# Designing a minibinder against Cmr5

The target is the CRISPR type III-B/RAMP module-associated protein Cmr5.

Target sequence: MVQNNLDYFCAEYGMEIAKCAKCKSDETTIQKSLGVLQEDGLFAFILYLESKNDACIKKEIAQLLNKVELTQNANEKNLRKNIQEITRNINDMFLAKDLIEKTLVYARYHAKALKDEEK

Starting binder sequence: DVEFLRGFLSDEELRALASPAGLERLKESARRLLREPGYTPEEEREVRRYARELIEYADSVDPGMPVEERLERVASYLVAGYRIAQRRAARAAQ

Backbone model:
């Protein structure tokens, strides 16, 4: 009840995704990856990210998963392997999906806010 | 609990977890959760009780029972396990 620190960190990593963008790694990529996660699951999501050659989302997600100790020493290069290990535990898989989803929602909001400031 | 899980699982996936093969997977997932390091004493007691109750339930299920009659109980165990993982992650992130 007191403090939902997981939500706080999802918001922080989401903001970093939005700020870390190369010009083309923007709101559209964030939205598409979120849709893949929601509709097709965690493994499909990581395969989608790898197809996009966008290290920013992968980097921040790896840092999120390290922060909550779902992974150890994950990075943008080994994220798929770490996600595969997470999916072997049903409870960790649900938690990872929930946290990543929240992070991407926050990233989308921040990306919109940054775009509006540039107008 | 079944409604909560619809954000993570289709109805077909939940039914699969309530099948005999699915119940065996749930037992193994509970055993894996028990082996994770870093629990407080209170958390360890909670995880041990959770795992015991899930395993006892899975071992007691009548193979002839329709899968539909298992869904609420399986859903409750999935949510309980998720909440244990969530609390551990929140403490780790502090």
């Amino acid at each position: 009840m007191v403090q939902n620190n997981l939500d706080y960190f999802c918001a922080e990593y989401g903001m970093e995704i939005a700020k870390c963008a190369k010009c083309k790694s923007d709101e559209t990529t964030i939205q598409k990856s979120l849709g893949v996660l929601q509709e097709d699951g965690l493994f499909a999501f990581i395969l989608y990210l790898e197809s996009k050659n966008d290290a920013c989302i992968k980097k921040e997600i790896a840092q999120l998963l390290n922060k909550v100790e779902l992974t150890q020493n994950a990075n943008e290069k080994n994220l798929r392997k770490n996600i595969q290990e997470i999916t072997r535990n049903i409870n960790d898989m649900f938690l990872a999906k929930d946290l990543i989803e929240k992070t991407l929602v926050y990233a989308r909001y921040h990306a919109k806010a940054l775009k509006d400031e540039e107008k | 609990d079944v409604e909560f899980l619809r954000g993570f699982l289709s109805d077909e996936e939940l039914r699969a977890l309530a099948s005999p093969a699915g119940l065996e997977r749930l037992k193994e997932s509970a055993r894996r959760l028990l082996r994770e390091p870093g629990y407080t004493p209170e958390e360890e007691r909670e995880v041990r009780r959770y795992a015991r109750e899930l395993i006892e339930y899975a071992d007691s299920v009548d193979p002839g029972m329709p899968v539909e009659e298992r869904l609420e109980r399986v859903a409750s165990y999935l949510v309980a396990g998720y909440r244990i993982a969530q609390r551990r992650a929140a403490r780790a992130a502090q």

All structures and effects on binding described here are a model's predictions, and none has been measured.

## Trial 1: leucine 5 to histidine and alanine 93 to histidine

Together, these binder mutations have a strongly negative predicted effect, so the starting design remains the parent sequence. Leu5 only grazes the target's Phe94, and His5 has no stable contact. Like the alanine, His93 packs against the target's Phe9 and Lys67 and hydrogen bonds with the latter.

Elsewhere, binder Arg25 gains a hydrogen bond, but binder Tyr82 loses its backbone bond to target Asn91, and binder Ala89 leaves target Leu6. The interface may sit less snugly, though neither histidine can be blamed alone.

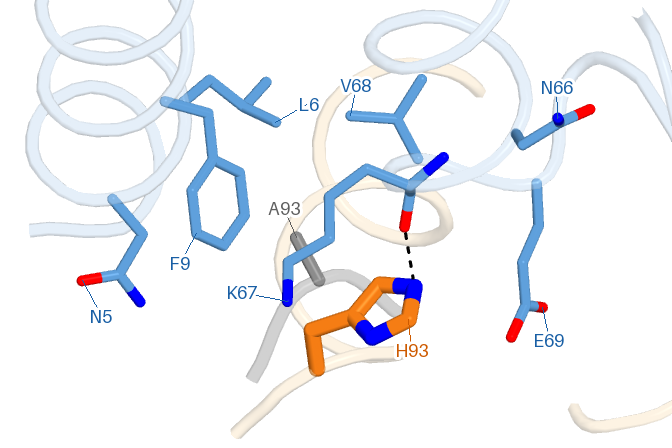
Alanine 93 to histidine near target Phe9 and Lys67, with the old side chain gray, the new one orange and target residues blue. Here and below, any dashes link polar atoms that lie close in one sampled model; the discussion ignores those that don't recur across predictions.

## Trial 2: alanine 89 to isoleucine and alanine 93 to lysine

The predicted effect is strongly negative, and the model cannot place the binder reliably. In the parent sequence, both alanines lie on helix 5, with Ala89 against the target's Leu6 and Val68, and Ala93 against its Phe9 and Lys67. Larger side chains may not fit, and a lysine could also repel Lys67.

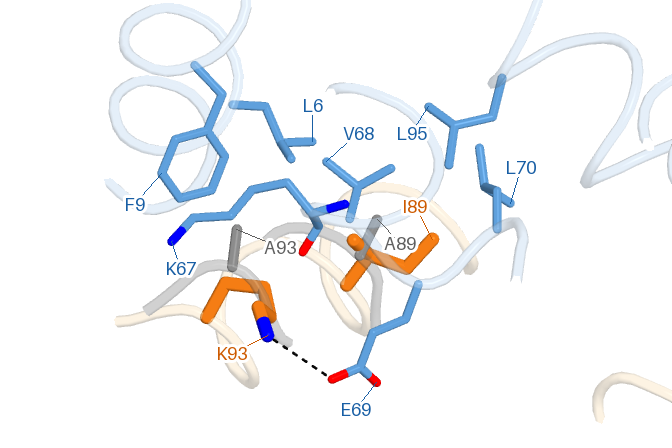
Alanine 89 to isoleucine and alanine 93 to lysine, with target Leu6, Phe9, Lys67 and Val68.

## Trial 3: arginine 88 to leucine and alanine 92 to glycine

This pair has a large negative predicted effect and leaves the binding position uncertain. In the parent sequence, binder Arg88 brushes the target's Glu69 and binder Ala92 packs against it. Leucine removes a possible charge attraction, while glycine removes a methyl group and tends to loosen helices. Either could matter.

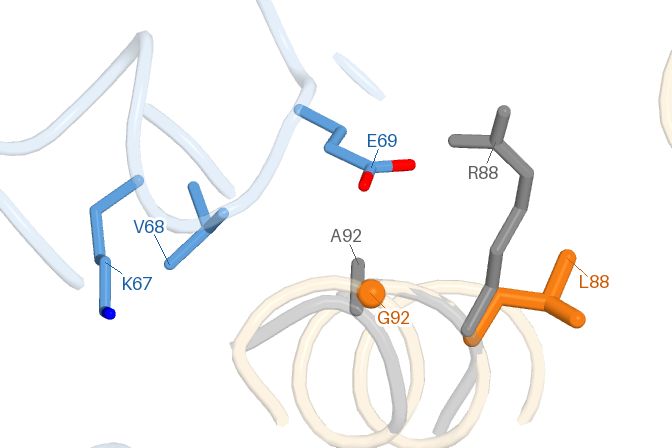
Arginine 88 to leucine and alanine 92 to glycine, with target Lys67, Val68 and Glu69.

## Trial 4: glutamate 13 to glutamine and alanine 18 to valine

Here the predicted effect is positive, and both mutations enter the parent sequence. Neither position, on binder helix 2, has a lasting target contact before or after.

Binder Phe4 now reaches the target's Phe94, and binder Leu78 moves from Phe94 to target Ile90. Binder Phe8 and Tyr82 stop packing against target Asp98. A small resettling of the helices may be responsible, but the contacts do not reveal which mutation helps or how.

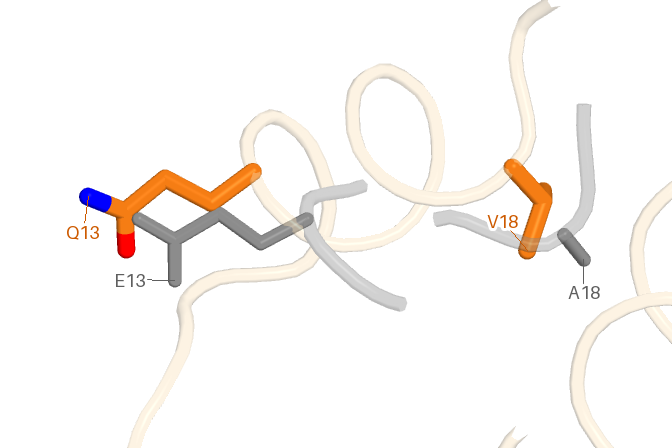
Glutamate 13 to glutamine and alanine 18 to valine, with no target residue near enough to draw.

## Trial 5: leucine 78 to valine

The predicted effect of this mutation is strongly negative. Leu78 rests on the target's Ile90, whereas Val78 rests on its Phe94. Some packing is gained elsewhere, but binder Phe4 loses Phe94 and binder Ala89 loses target Leu6. Valine is shorter and less suited to a helix, so leucine's particular shape probably matters here.

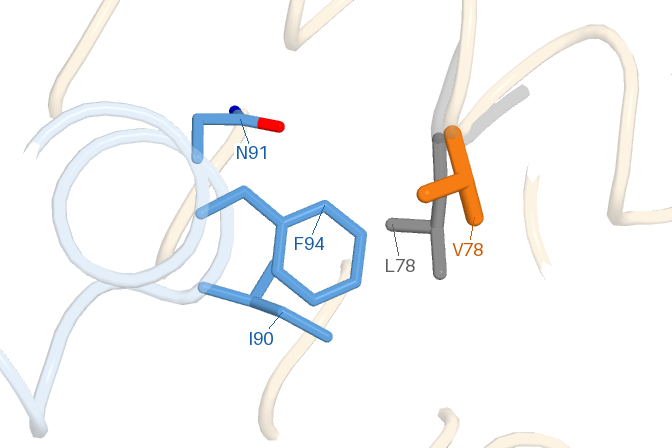
Leucine 78 to valine, with target Ile90, Asn91 and Phe94.

## Trial 6: glutamine 86 to threonine

Threonine has a negative predicted effect. Gln86 lightly touches the target's Leu6 and Leu95, and Thr86 adds only glancing contacts with the target's first residues. These changes explain little, although threonine's branching close to the backbone may unsettle helix 5.

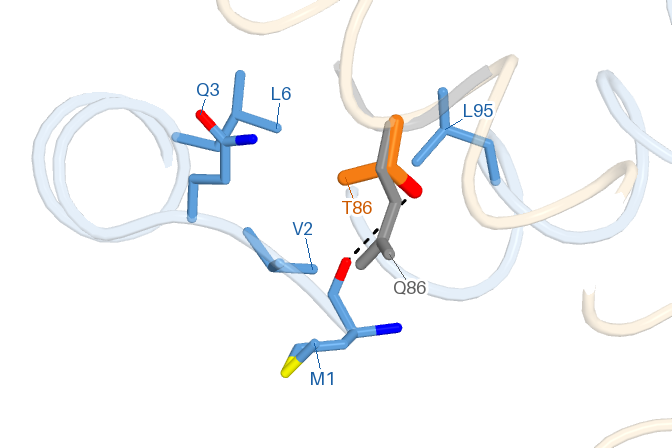
Glutamine 86 to threonine, with target Met1, Val2, Gln3, Leu6 and Leu95.

## Trial 7: alanine 90 to glutamate

The predicted effect is neutral, and the parent sequence keeps alanine. Glu90 preserves the packing against target Leu6 but loses the backbone hydrogen bond to target Asn5. Tolerance of a longer, charged side chain suggests that this position opens toward solvent.

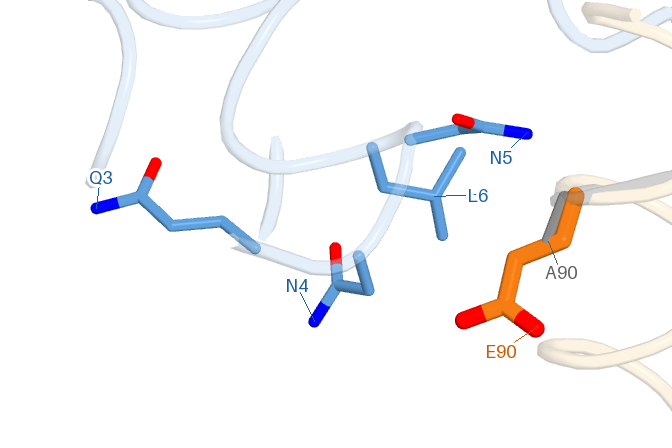
Alanine 90 to glutamate, with target Asn5 and Leu6.

## Trial 8: leucine 9 to glutamate and alanine 93 to arginine

For this pair the predicted effect is strongly negative, with no dependable model of the complex. Binder Leu9 normally packs from a loop onto target Phe94, whose ring is a poor partner for a carboxylate. Arg93 brings bulk and positive charge to a site beside target Lys67. Both are plausible causes.

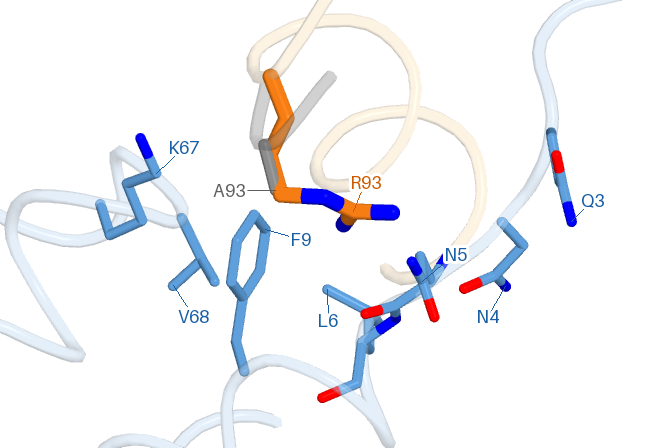
Alanine 93 to arginine, with target Phe9, Lys67 and Val68.

## Trial 9: glycine 81 to leucine

This mutation alone has a large negative predicted effect, and the binder's placement becomes uncertain. Gly81, on helix 5, makes only faint contact with the target's Asn91. Its lack of a side chain may let the helices and target approach closely, leaving no room for leucine.

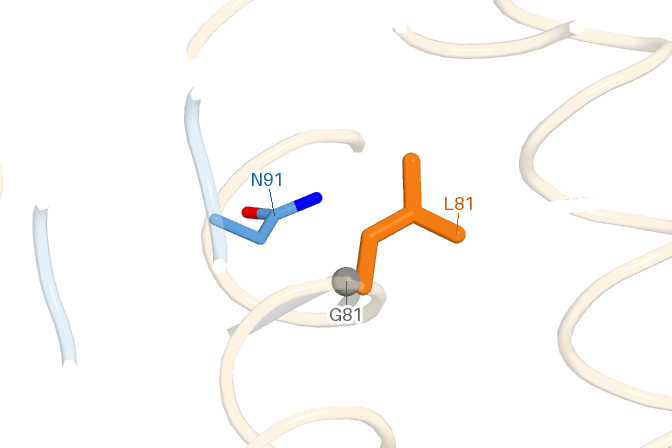
Glycine 81 to leucine, with the variant laid onto the parent sequence's pose beside target Asn91.

## Trial 10: tyrosine 82 to valine and alanine 89 to histidine

The combined predicted effect is strongly negative, and no convincing bound arrangement emerges. Binder Tyr82 packs against the target's Phe94 and Leu95, hydrogen bonds to its Asp98, and bonds through the backbone to its Asn91. Valine has neither the ring nor the hydroxyl. His89 may also crowd target Leu6 and Val68, so the loss cannot be assigned to tyrosine alone.

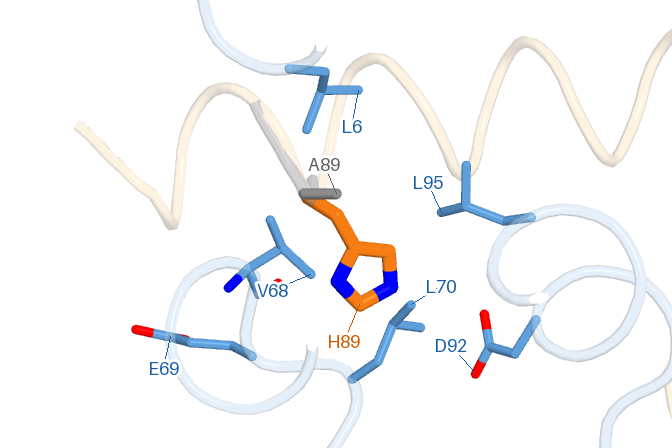
Alanine 89 to histidine, with target Leu6, Val68 and Leu95.

## Trial 11: leucine 78 to tryptophan and alanine 89 to tyrosine

These mutations have a strongly negative predicted effect, leaving the model unsure where the binder sits. Large rings replace the leucine against target Ile90 and the alanine against target Leu6 and Val68. Hydrophobic surfaces reward extra bulk only where there is space, and either site may lack it.

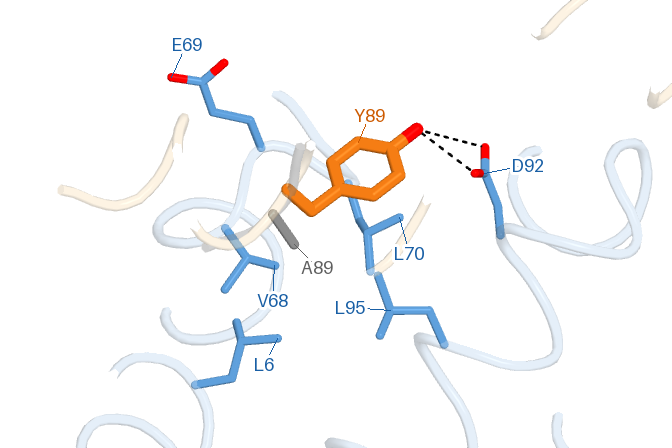
Alanine 89 to tyrosine, with target Leu6, Val68 and Leu95.

## Trial 12: leucine 33 to aspartate

The predicted effect is positive, and aspartate joins the parent sequence. Leu33, on binder helix 3, merely skims the target's Asn89 and Asn91. Asp33 forms a hydrogen bond with Asn89. A carboxylate can accept a bond from an asparagine amide, so it probably suits this polar patch better than a hydrocarbon does.

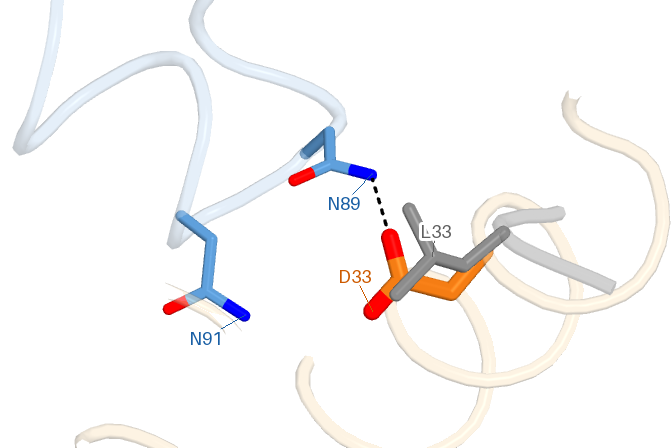
Leucine 33 to aspartate, with target Asn89 and Asn91.

## Trial 13: arginine 32 to threonine and alanine 90 to tyrosine

Overall the predicted effect is neutral, and neither mutation is kept. Binder Arg32 packs against the target's Arg88 despite their like charges, while Thr32 instead hydrogen bonds to target Asn89. Tyr90 packs on target Asn5 and Leu6, giving up alanine's backbone bond to Asn5 and its contact with target Val2. Gains and losses may cancel, or both positions may be permissive.

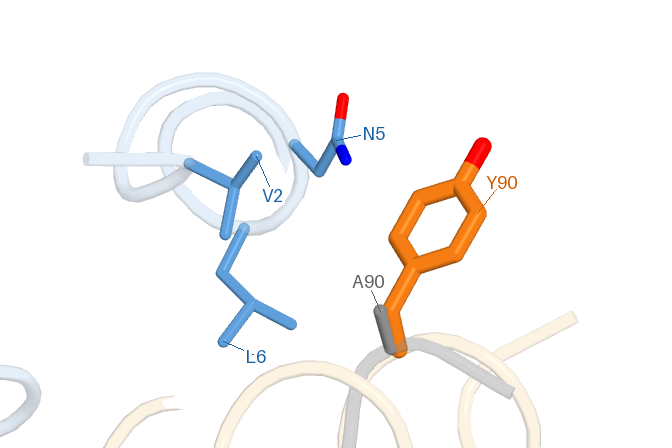
Alanine 90 to tyrosine, with target Val2, Asn5 and Leu6.

## Trial 14: leucine 9 to serine and leucine 17 to lysine

A strongly negative effect is predicted. Ser9 retains only a trace of leucine's contact with target Phe94. Lys17 packs on that ring, whereas Leu17 only grazed target Ile90. Binder Phe4 loses Phe94, although binder Leu78 regains it and other contacts appear. Replacing hydrophobic residues with polar ones may weaken both the cover over Phe94 and the binder's own packing.

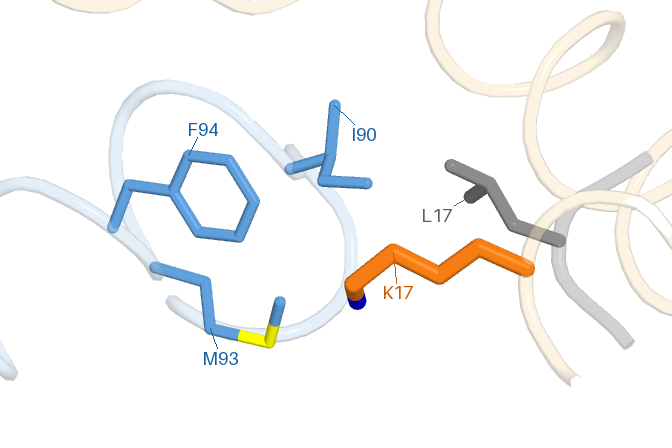
Leucine 17 to lysine, with target Ile90, Met93 and Phe94.

## Trial 15: serine 29 to leucine

Leucine's predicted effect here is negative. Ser29 hydrogen bonds to the backbone of target Ile90, which leucine's side chain cannot do, and Leu29 makes only weak contact with target Asn89 and Ile90. Binder Leu26 also loses its packing on Ile90, and binder Arg32 leaves target Arg88. A small polar residue seems to hold helix 3 close.

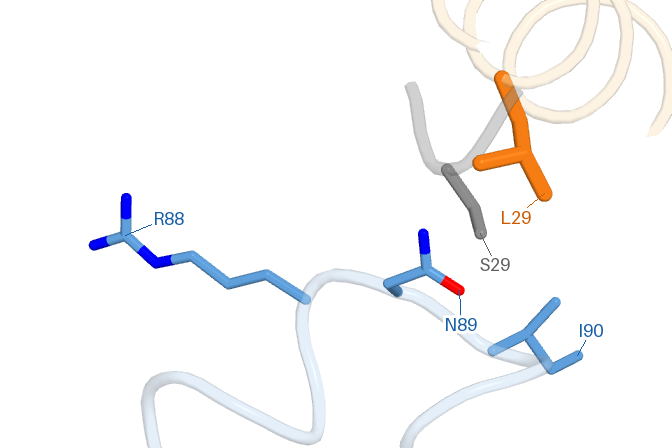
Serine 29 to leucine, with target Arg88, Asn89 and Ile90.

## Trial 16: leucine 17 to alanine and glutamine 94 to asparagine

The predicted effect is large and negative. Ala17 loses leucine's faint contact with target Ile90, while the binder's last residue brushes target Asn5 as either glutamine or asparagine. Such small changes do not explain the outcome. Leu17 may support the binder's fold, which would also fit the lysine variant, but it is never mutated alone.

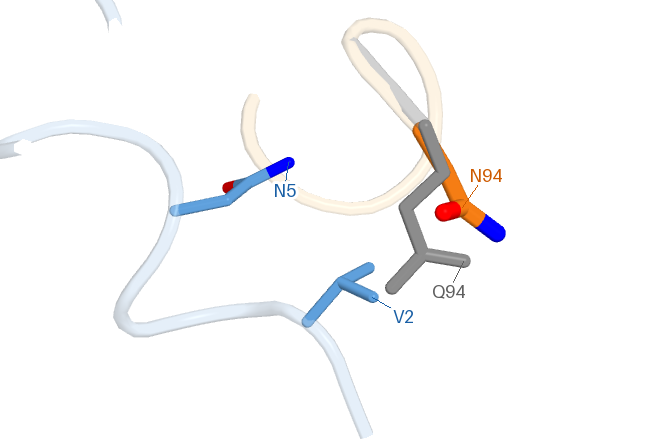
Glutamine 94 to asparagine, with target Val2 and Asn5.

## Trial 17: leucine 5 to alanine

This mutation is neutral in its predicted effect and is not kept. Leu5 packs on target Phe94 in the current parent sequence, and Ala5 loses that contact. Meanwhile, binder Ser29 gains a backbone hydrogen bond to target Asn89, and binder Asp33 and Tyr77 bond to target Asn91. These may compensate, or Leu5 may contribute little.

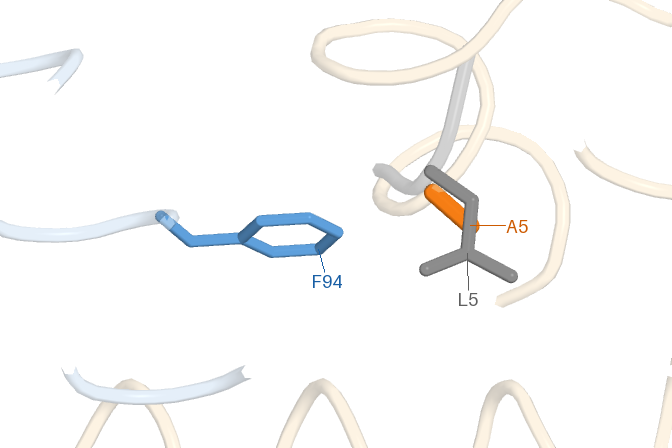
Leucine 5 to alanine, with target Phe94.

## The final design

The best design carries glutamate 13 to glutamine, alanine 18 to valine and leucine 33 to aspartate. Its interface is modelled with confidence, and its predicted improvement over the start is large.

Final sequence: DVEFLRGFLSDEQLRALVSPAGLERLKESARRDLREPGYTPEEEREVRRYARELIEYADSVDPGMPVEERLERVASYLVAGYRIAQRRAARAAQ

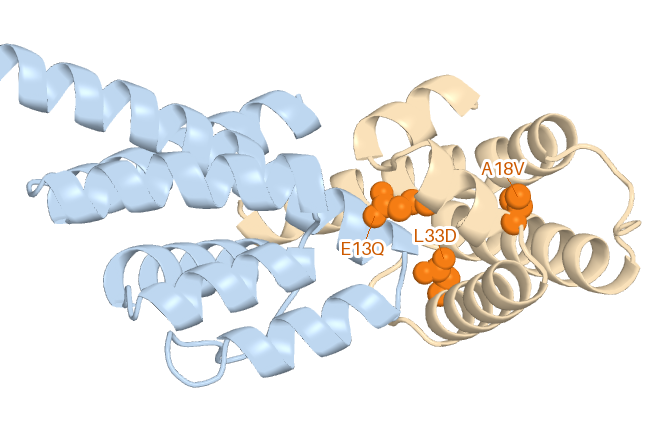
The whole final complex, with the target pale blue, the binder pale orange and side chains that differ from the start as orange spheres.

## What this target wants from a binder

The predictions favor hydrophobic cover for the target's Phe94 and Ile90. Binder Phe4, Leu5, Phe8 and Leu9 surround Phe94, though Leu5 appears dispensable. Binder Leu26 and Leu78 meet Ile90, and valine is a poor substitute at 78. Binder Tyr82 adds a ring against target Phe94 and Leu95 and a hydrogen bond to target Asp98.

Around target Asn89 and the Ile90 backbone, they favor short hydrogen-bonding side chains, namely binder Ser29 and Asp33, over leucine.

Along binder helix 5, they favor glycine at 81, glutamine over threonine at 86, and alanines at 89, 92 and 93, facing target Leu6, Phe9 and Lys67 to Glu69. Position 90 tolerates larger residues. Designs with bulk at 81, 89 or 93, polar residues at 9, or a replacement for Leu17 are predicted to fare poorly, although only position 81 among these is tested alone.